Q: What is the target, and where is its binding site?

A: It is a UDP-N-acetylglucosamine kinase from Actinomycetes, possibly just one domain. The site spans helical stretches and nearby loops. Every structure and binding effect here comes from computation rather than measurement.

Q: Here is the target sequence: MDDIDGTGGLGSTNSADGTGGTDGIVDPAPAPGPTEVLLIGGRAGVGKTTVGWEISDRLREAAVAHAILEGDYLGQVHPAPPGDPHRSAVTEANLTAVWGTYAALGHRRLVYTNTVSVLPDSAPMFERALGPGVRIIRVLLTATDTTTLTRLTAREIGSALDRELAGSARKSRLLDAHSPPDTVRVATDDRTVGDIAAEVLAVTGWMTPGTGGNGGR

And this is the starting minibinder, 88 residues long: GSFSSMAEALLESLRDQIAAVEEAAADPDEATRREAMSRFRYFKHSQIDEFADELEDAVAGLDDEEEREEEKGEHEDEVDALFDLVYR

Backbone model:
Amino acid sequence: MDDIDGTGGLGSTNSADGTGGTDGIVDPAPAPGPTEVLLIGGRAGVGKTTVGWEISDRLREAAVAHAILEGDYLGQVHPAPPGDPHRSAVTEANLTAVWGTYAALGHRRLVYTNTVSVLPDSAPMFERALGPGVRIIRVLLTATDTTTLTRLTAREIGSALDRELAGSARKSRLLDAHSPPDTVRVATDDRTVGDIAAEVLAVTGWMTPGTGGNGGR
Amino acid sequence: GSFSSMAEALLESLRDQIAAVEEAAADPDEATRREAMSRFRYFKHSQIDEFADELEDAVAGLDDEEEREEEKGEHEDEVDALFDLVYR
Repeated sequence: MDDIDGTGGLGSTNSADGTGGTDGIVDPAPAPGPTEVLLIGGRAGVGKTTVGWEISDRLREAAVAHAILEGDYLGQVHPAPPGDPHRSAVTEANLTAVWGTYAALGHRRLVYTNTVSVLPDSAPMFERALGPGVRIIRVLLTATDTTTLTRLTAREIGSALDRELAGSARKSRLLDAHSPPDTVRVATDDRTVGDIAAEVLAVTGWMTPGTGGNGGR
Repeated sequence: GSFSSMAEALLESLRDQIAAVEEAAADPDEATRREAMSRFRYFKHSQIDEFADELEDAVAGLDDEEEREEEKGEHEDEVDALFDLVYR
């Protein structure tokens, strides 16, 4: 049956007959709480994207409003814009525009995956794009060289594999040396995606009952 | 050799440019800070990573396995030193 039961909401309340609520004073929408971004970093082969989507699935199951972005999608343009050969300006412009749309819908929680965004030079981009009061939560997923070799070998061979292994190891050393001290490190070796995602979510506090903002529009 | 001289020249150039970026990054004007951070990301992503890729290619071209391992270790140390300079 169809039934368009359409809730027949003719104005959802029968008190349209004059017991009006607020008398025409329009308050701005209540602040939903501070904007927060969860940065998930880590070397190639560590599983950032998979962990990010597991986190999103768990937030959805718990009815916690959020958005998720793969940071690499924000700069996928060829050729590079004039004067922006490494696409950092276009990445920030796109993040600003995309977040502007989500913030207008009432969202305040962003999951952001990118190899190096936990490093301190990225913080100003998030402050400009998401707002100067943004809470930046840094999680660095780690994996040993042995685990990384196994994961990357499953998709690459030959000199392409050697180059990816060297680049992955280089990023691992960089992240180990220069991630800010408040970055939470979460090892991924010999662990399930579910266990990793649960640990990362605990860092955010987003699953804790009674925190404001699950009405996050 | 000549590789060490190129690495030292890159380090000197990066030190000067990083000092200028750090001074500009403390500026109260937002446009000045934004420009400084764009230059900073340029050095990180376009110079050091490209330099590392070139070093890795050069090492792969060496015939002697022991020489390849020795040069690889020195190259990794020098690349790490460049990133240390950027993030100091």

How do they meet?

A: The binder's helices 2 and 3 lie against the target, chiefly around its Asp121 and the stretch from Arg170 to His178. Each variant is compared with the parent sequence, the best design up to that point.

Q: What happens with Glu30→Ala and Arg34→Tyr in the binder's helix 2?

A: The variant ranks worse. Neither original residue touches the target steadily. Tyr34 now packs against the target's Pro124, but the binder shifts. Despite some new packing elsewhere, its Glu56 loses a salt bridge to Arg170, and its Tyr87 loses contact with Pro120 and a hydrogen bond to Asp121. Those losses may outweigh the gains.

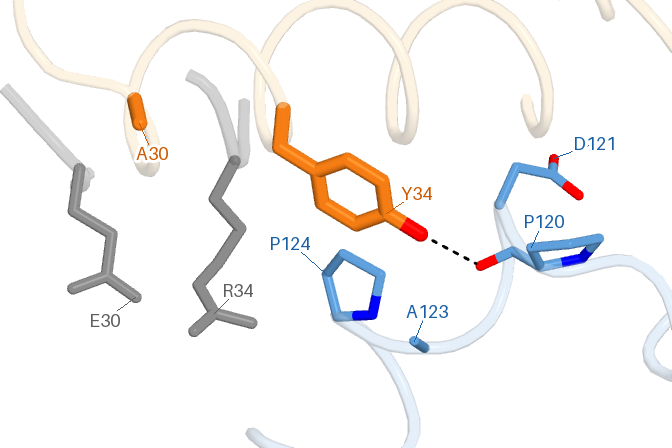
Arg34→Tyr and Glu30→Ala near the target's Pro120, Asp121, Ala123 and Pro124, with the old binder laid onto the new pose, old side chains gray, new ones orange and target residues blue. Here and below, any dashes link polar atoms that lie close in one sampled model; the discussion ignores those that don't recur across predictions.

Q: What about Tyr87→Phe, in helix 3?

A: The modelled interface deteriorates sharply, leaving no reliable pose. Tyr87 packs against the target's Leu119, Pro120, Asp121, Leu174 and His178, and hydrogen-bonds to Asp121. Phenylalanine keeps the ring but lacks the hydroxyl, suggesting that the polar tip matters here.

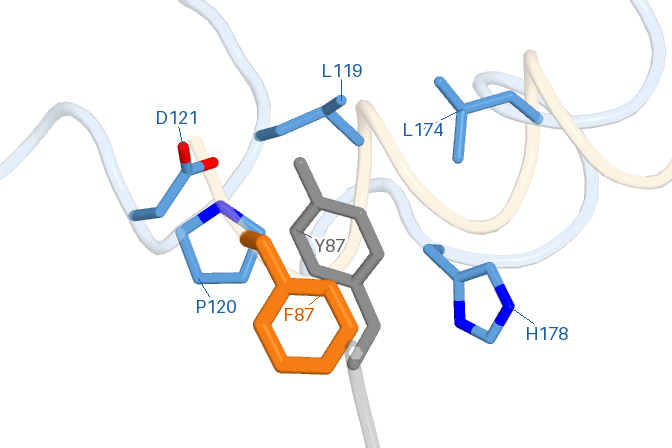
Tyr87→Phe laid onto the earlier pose, beside the target's Leu119, Pro120, Asp121, Leu174 and His178.

Q: And Gln47→Glu, in helix 2?

A: It outperforms in silico and joins the parent sequence. Neither side chain contacts the target steadily, so the effect seems indirect. The pose shifts: binder Arg34 and Glu35 form salt bridges with the target's Glu127 and Arg128, respectively, and binder Ser38 hydrogen-bonds to the backbone of Asp121.

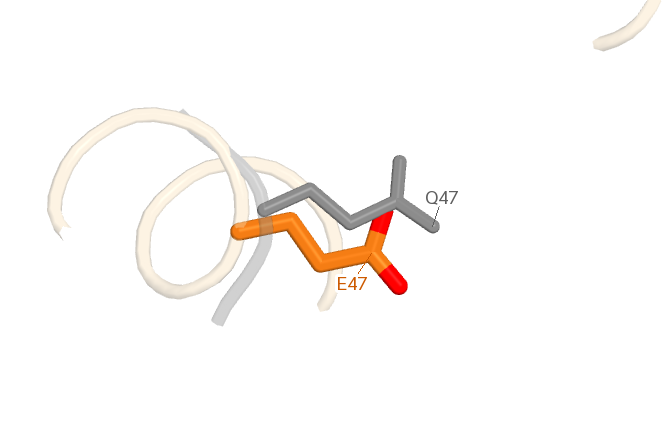
Gln47→Glu, with no target residue close enough to draw.

Q: How does Ala52→Val fare, on the same helix?

A: It ranks far worse. Ala52 packs against the target's Arg170, whereas with valine the binder cannot be placed confidently. A branched side chain may crowd the arginine, and valine also suits helices less well.

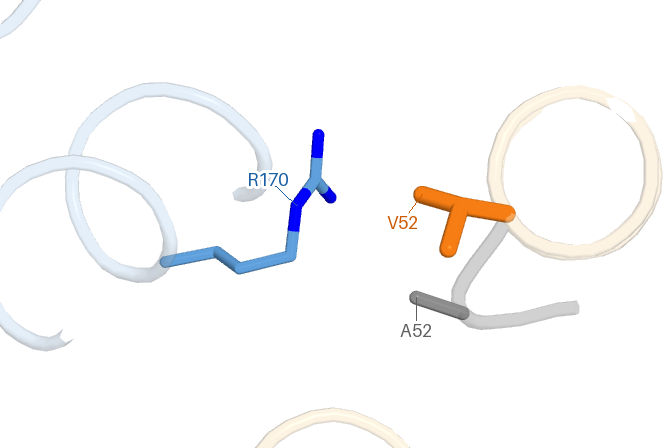
Ala52→Val beside the target's Arg170.

Q: What about Ala52→Gly together with Leu55→Phe?

A: The pair is greatly inferior by the score, with no dependable pose. Glycine removes the methyl group resting on Arg170 and can loosen a helix. Phenylalanine adds bulk where Leu55 has no lasting target contact. Either could be responsible.

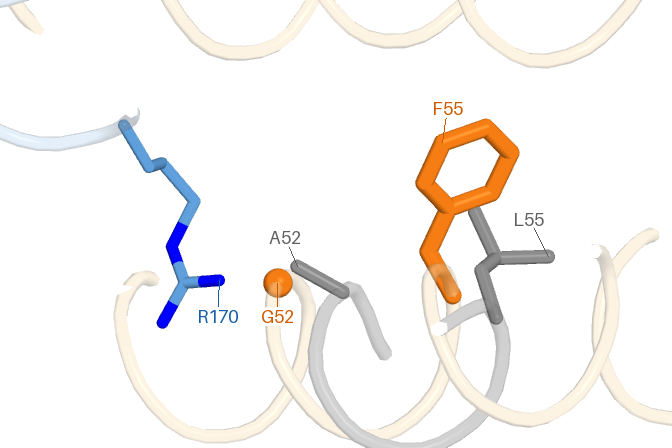
Ala52→Gly and Leu55→Phe laid onto the earlier pose, with the target's Arg170.

Q: What does Tyr87→His do?

A: It is predicted to diminish binding severely, and the pose becomes uncertain. In the current parent, Tyr87 packs against the target's Leu119, Pro120, Leu174 and His178 without the Asp121 hydrogen bond. Histidine's smaller, more polar ring probably covers this largely nonpolar patch less well. Taken with phenylalanine, this points to tyrosine's whole shape and chemistry mattering.

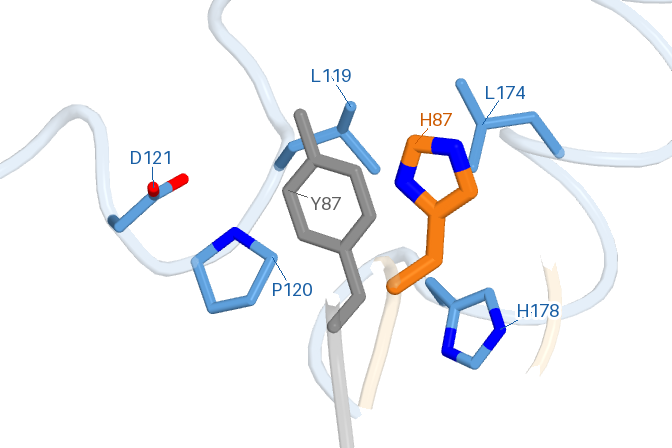
Tyr87→His laid onto the earlier pose, among the target's Leu119, Pro120, Asp121, Leu174 and His178.

Q: And Asp84→Thr, one turn earlier in helix 3?

A: That variant underperforms badly in silico. Asp84 packs against the target's His178 and hydrogen-bonds to it; threonine yields no trustworthy placement. Its neutral, branched side chain may be a poor substitute for the carboxylate.

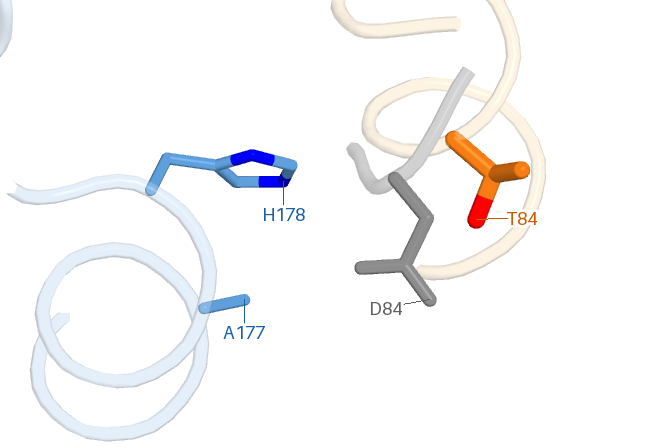
Asp84→Thr near the target's Ala177 and His178.

Q: What if Asp49→Glu in helix 2 accompanies Tyr87→His?

A: The modelled interface deteriorates greatly, with no settled pose. Asp49 forms salt bridges with the target's Arg170 and Lys171, and glutamate keeps the charge on a longer arm. Since His87 alone already costs the pose, this says little about Glu49.

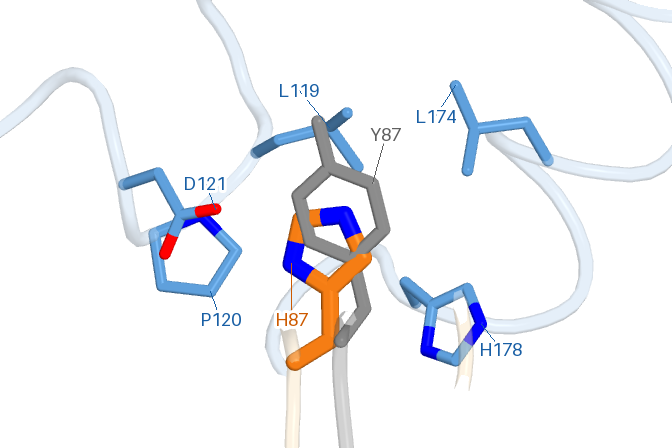
Tyr87→His, from the paired change, near the target's Leu119, Pro120, Asp121, Leu174 and His178.

Q: How about Asp80→Trp, in helix 3?

A: It ranks much worse. Asp80 lies against the target's Arg173 and forms a salt bridge with it. Tryptophan replaces that charge with a large ring system, and no convincing pose emerges. Lost charge pairing, crowding or both could explain it.

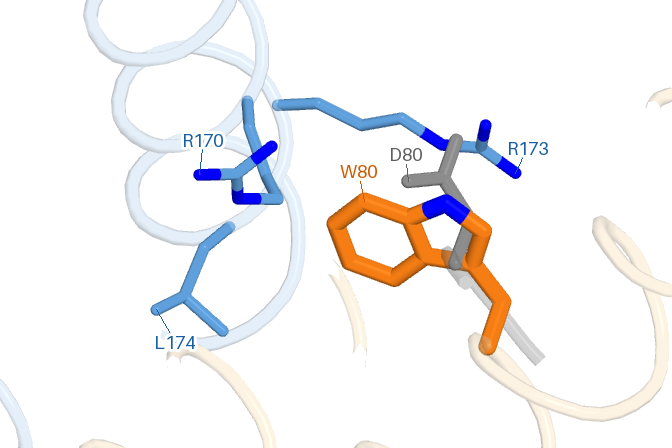
Asp80→Trp near the target's Arg170, Arg173 and Leu174.

Q: What comes of Phe43→Ile with Phe83→Val?

A: Together they are predicted to diminish binding greatly, leaving the placement unresolved. In the parent, Phe43 in helix 2 packs against the target's His86, and Phe83 in helix 3 against Arg170 and Leu174. Smaller, branched side chains probably cover less of these surfaces, though the two effects cannot be separated.

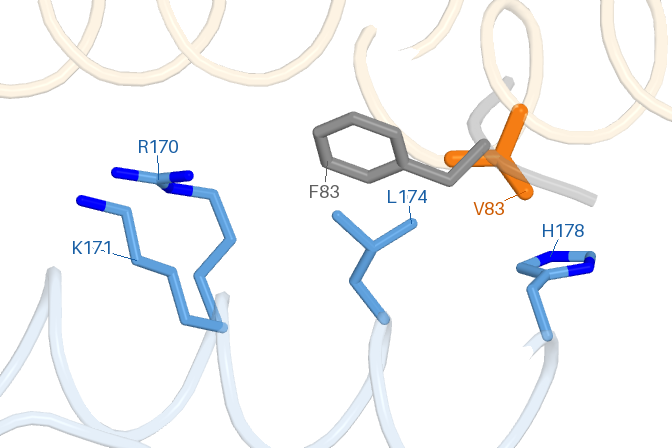
Phe83→Val near the target's Arg170, Lys171, Leu174 and His178.

Q: And Asp80→Val?

A: It is far inferior by the score, again without a reliable pose. Valine is much smaller than tryptophan, but neither can form the salt bridge to Arg173. The missing negative charge is the likeliest shared cause.

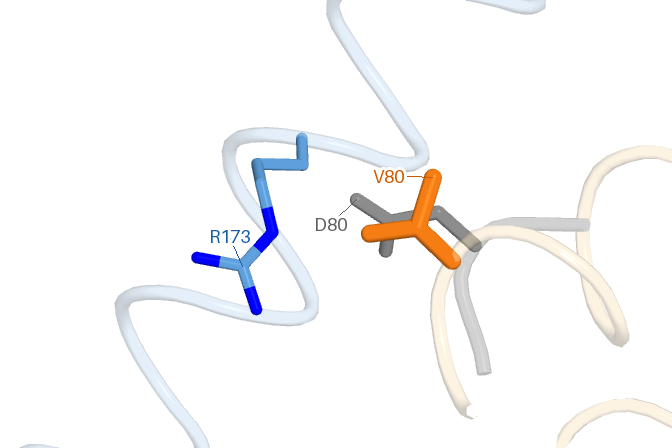
Asp80→Val beside the target's Arg173.

Q: What follows from Ala52→Asp plus Glu76→Leu?

A: The variant underperforms heavily in silico and has no confident placement. Aspartate might pair with the target's Arg170, but it needs more room than the alanine packed there. Leucine meanwhile removes the salt bridge between Glu76, in helix 3, and the target's Arg173. Neither change can be singled out.

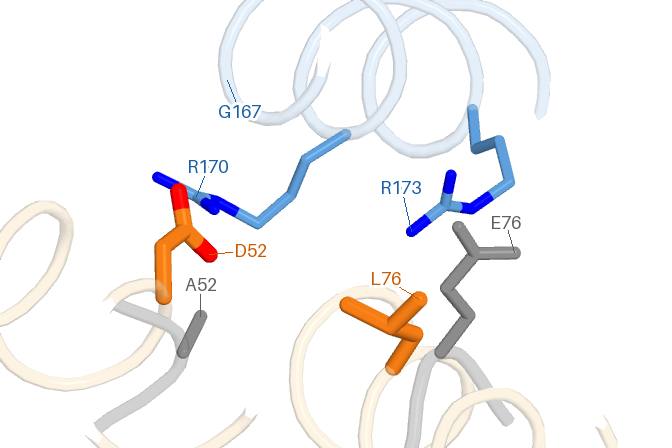
Ala52→Asp and Glu76→Leu laid onto the earlier pose, near the target's Gly167, Arg170 and Arg173.

Q: What about Tyr42→Leu with Phe83→Tyr?

A: The modelled interface improves, and both changes enter the parent sequence. In helix 2, Tyr42 packs against the target's Ser88, while Leu42 meets Asp121 instead. Tyr83 preserves the ring's packing on Arg170 and Leu174 and adds a hydrogen bond to Arg170. Elsewhere, binder Glu50 hydrogen-bonds to His86 and binder Asp57 touches Arg163, although binder Arg39 approaches the like-charged Arg128. The added hydroxyl plausibly helps, but credit belongs to the pair.

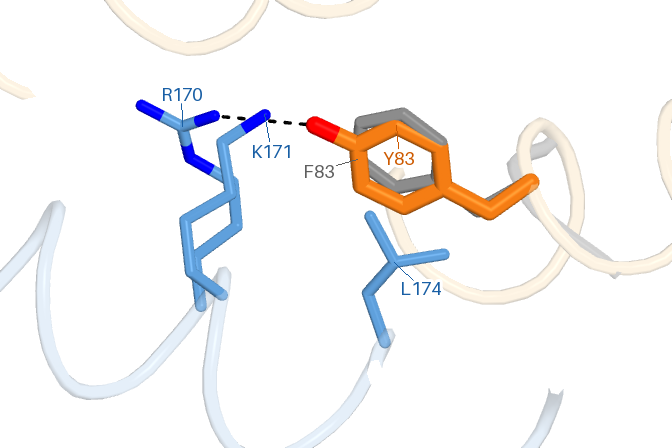
Phe83→Tyr near the target's Arg170, Lys171 and Leu174.

Q: How does Val79→Tyr do, in helix 3?

A: It ranks far worse, and the pose is no longer dependable. Val79 only grazes the target's Arg170, so there is little contact to lose. A large ring may instead disturb the salt bridges around that arginine.

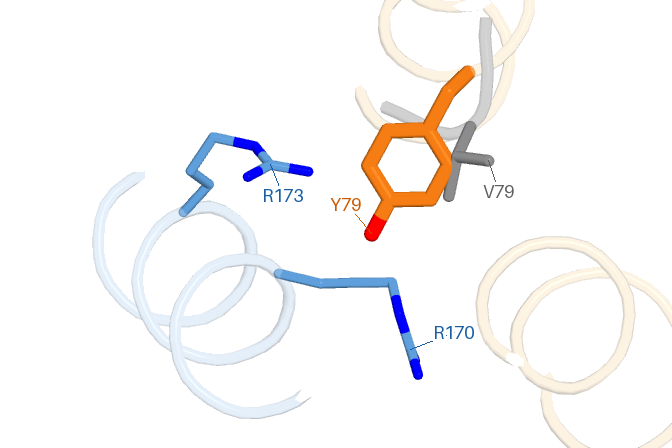
Val79→Tyr laid onto the earlier pose, near the target's Arg170 and Arg173.

Q: And Arg41→Gln with Asp49→Trp, both in helix 2?

A: This is predicted to diminish binding sharply, with no clear pose remaining. Arg41 just brushes the target's Asp121, whereas Asp49 pairs with both Arg170 and Lys171. Trading those salt bridges for a bulky neutral ring seems the likelier cause, but the changes are not isolated.

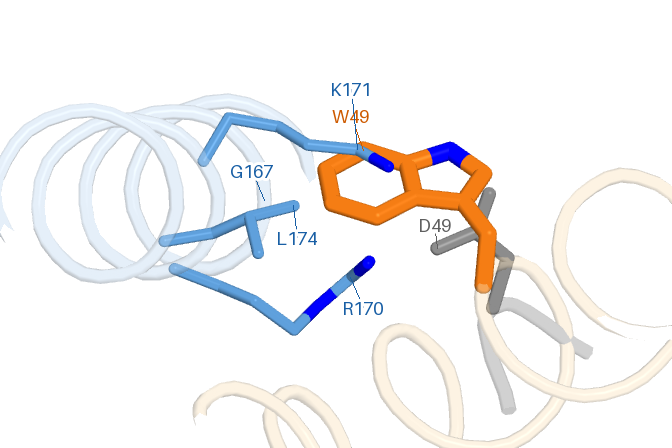
Asp49→Trp laid onto the earlier pose, near the target's Gly167, Arg170, Lys171 and Leu174.

Q: What happens with Phe43→Ala and Asp84→Pro?

A: The variant is inferior by the score, though it keeps a pose. Phe43 packs against the target's Pro85 and His86; alanine only skims His86 and Ser88. Pro84 hardly reaches His178 and loses the hydrogen bond. Binder Glu35 and Ser38 gain contacts around Arg128 and Pro124, but the binder's Arg34, Ser38 and His45 lose polar links to Glu127, Asp121 and Lys171. The contacts do not explain why this pair is tolerated better than Thr84 alone.

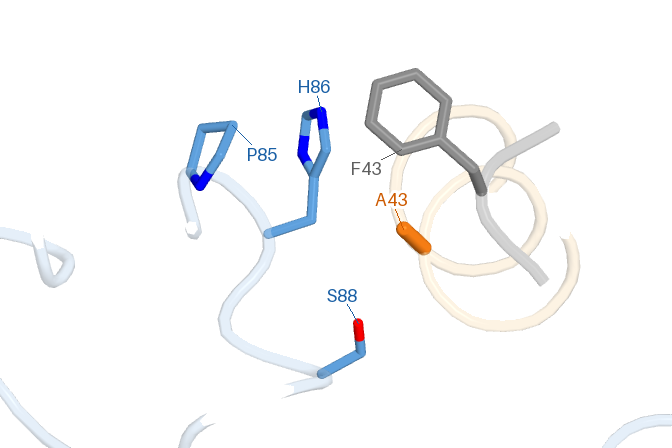
Phe43→Ala near the target's Pro85, His86 and Ser88.

Q: What about Pro28→Leu, in a binder loop?

A: It is predicted to boost binding and is kept. Neither residue touches the target steadily, but binder Ser38 gains packing and another hydrogen bond with the target's Asp121. Removing proline's backbone constraint might let helix 2 settle differently, though the contacts do not establish a cause.

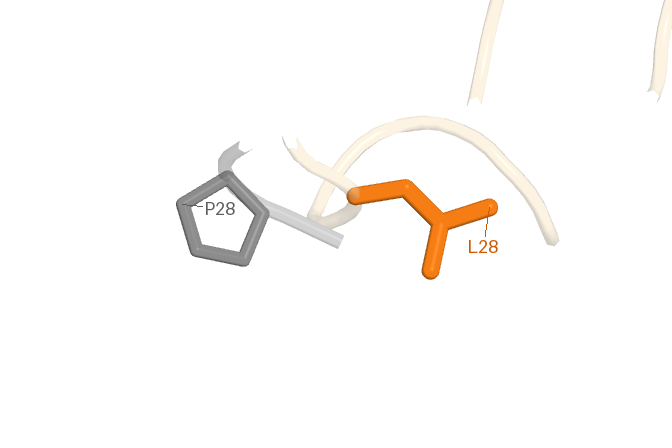
Pro28→Leu, with no target residue near enough to show.

Q: Which design is best overall?

A: That last variant, carrying Pro28→Leu, Tyr42→Leu, Gln47→Glu and Phe83→Tyr. It ranks far better than the start, and its predicted interface is confident.

Its sequence is: GSFSSMAEALLESLRDQIAAVEEAAADLDEATRREAMSRFRLFKHSEIDEFADELEDAVAGLDDEEEREEEKGEHEDEVDALYDLVYR

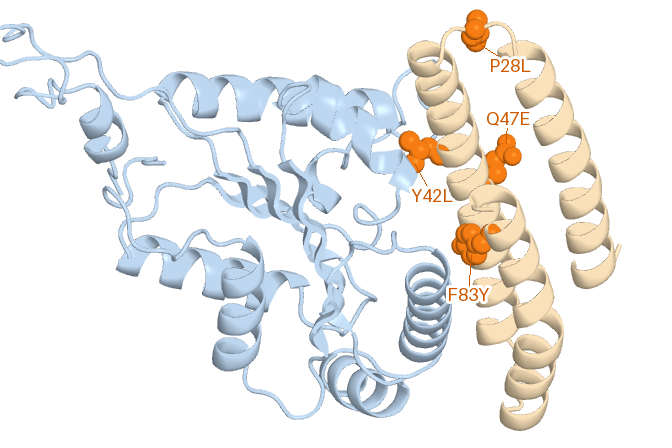
The whole final complex, with the target pale blue, the binder pale orange and side chains that differ from the start as orange spheres.

Q: What does this target want from a binder?

A: The predictions favor acidic side chains facing its basic helix. The binder's Asp49, Asp53 and Glu56 pair with Arg170, Asp49 also with Lys171, Asp57 with Arg163, and Glu76 and Asp80 with Arg173. Asp84 supplies a hydrogen bond to His178.

They also favor well-fitted packing: a small alanine at binder position 52, tyrosine at 83 against Arg170 and Leu174, tyrosine at 87 over Leu119, Pro120, Leu174 and His178, and phenylalanine at 43 against Pro85 and His86. The binder's Ser38, Arg41 and Leu42 gather around Asp121, while its Arg34 and Glu35 complement Glu127 and Arg128.

The predictions argue against removing the charge at 80, adding bulk at 52 or 79, and replacing Asp84 or Tyr87. On weaker evidence from paired changes, they also disfavor shrinking the rings at 43 and 83 or losing the acids at 49 and 76. Positions without target contacts, such as 28 and 47, deserve attention too, since changing them can improve the modelled fit elsewhere.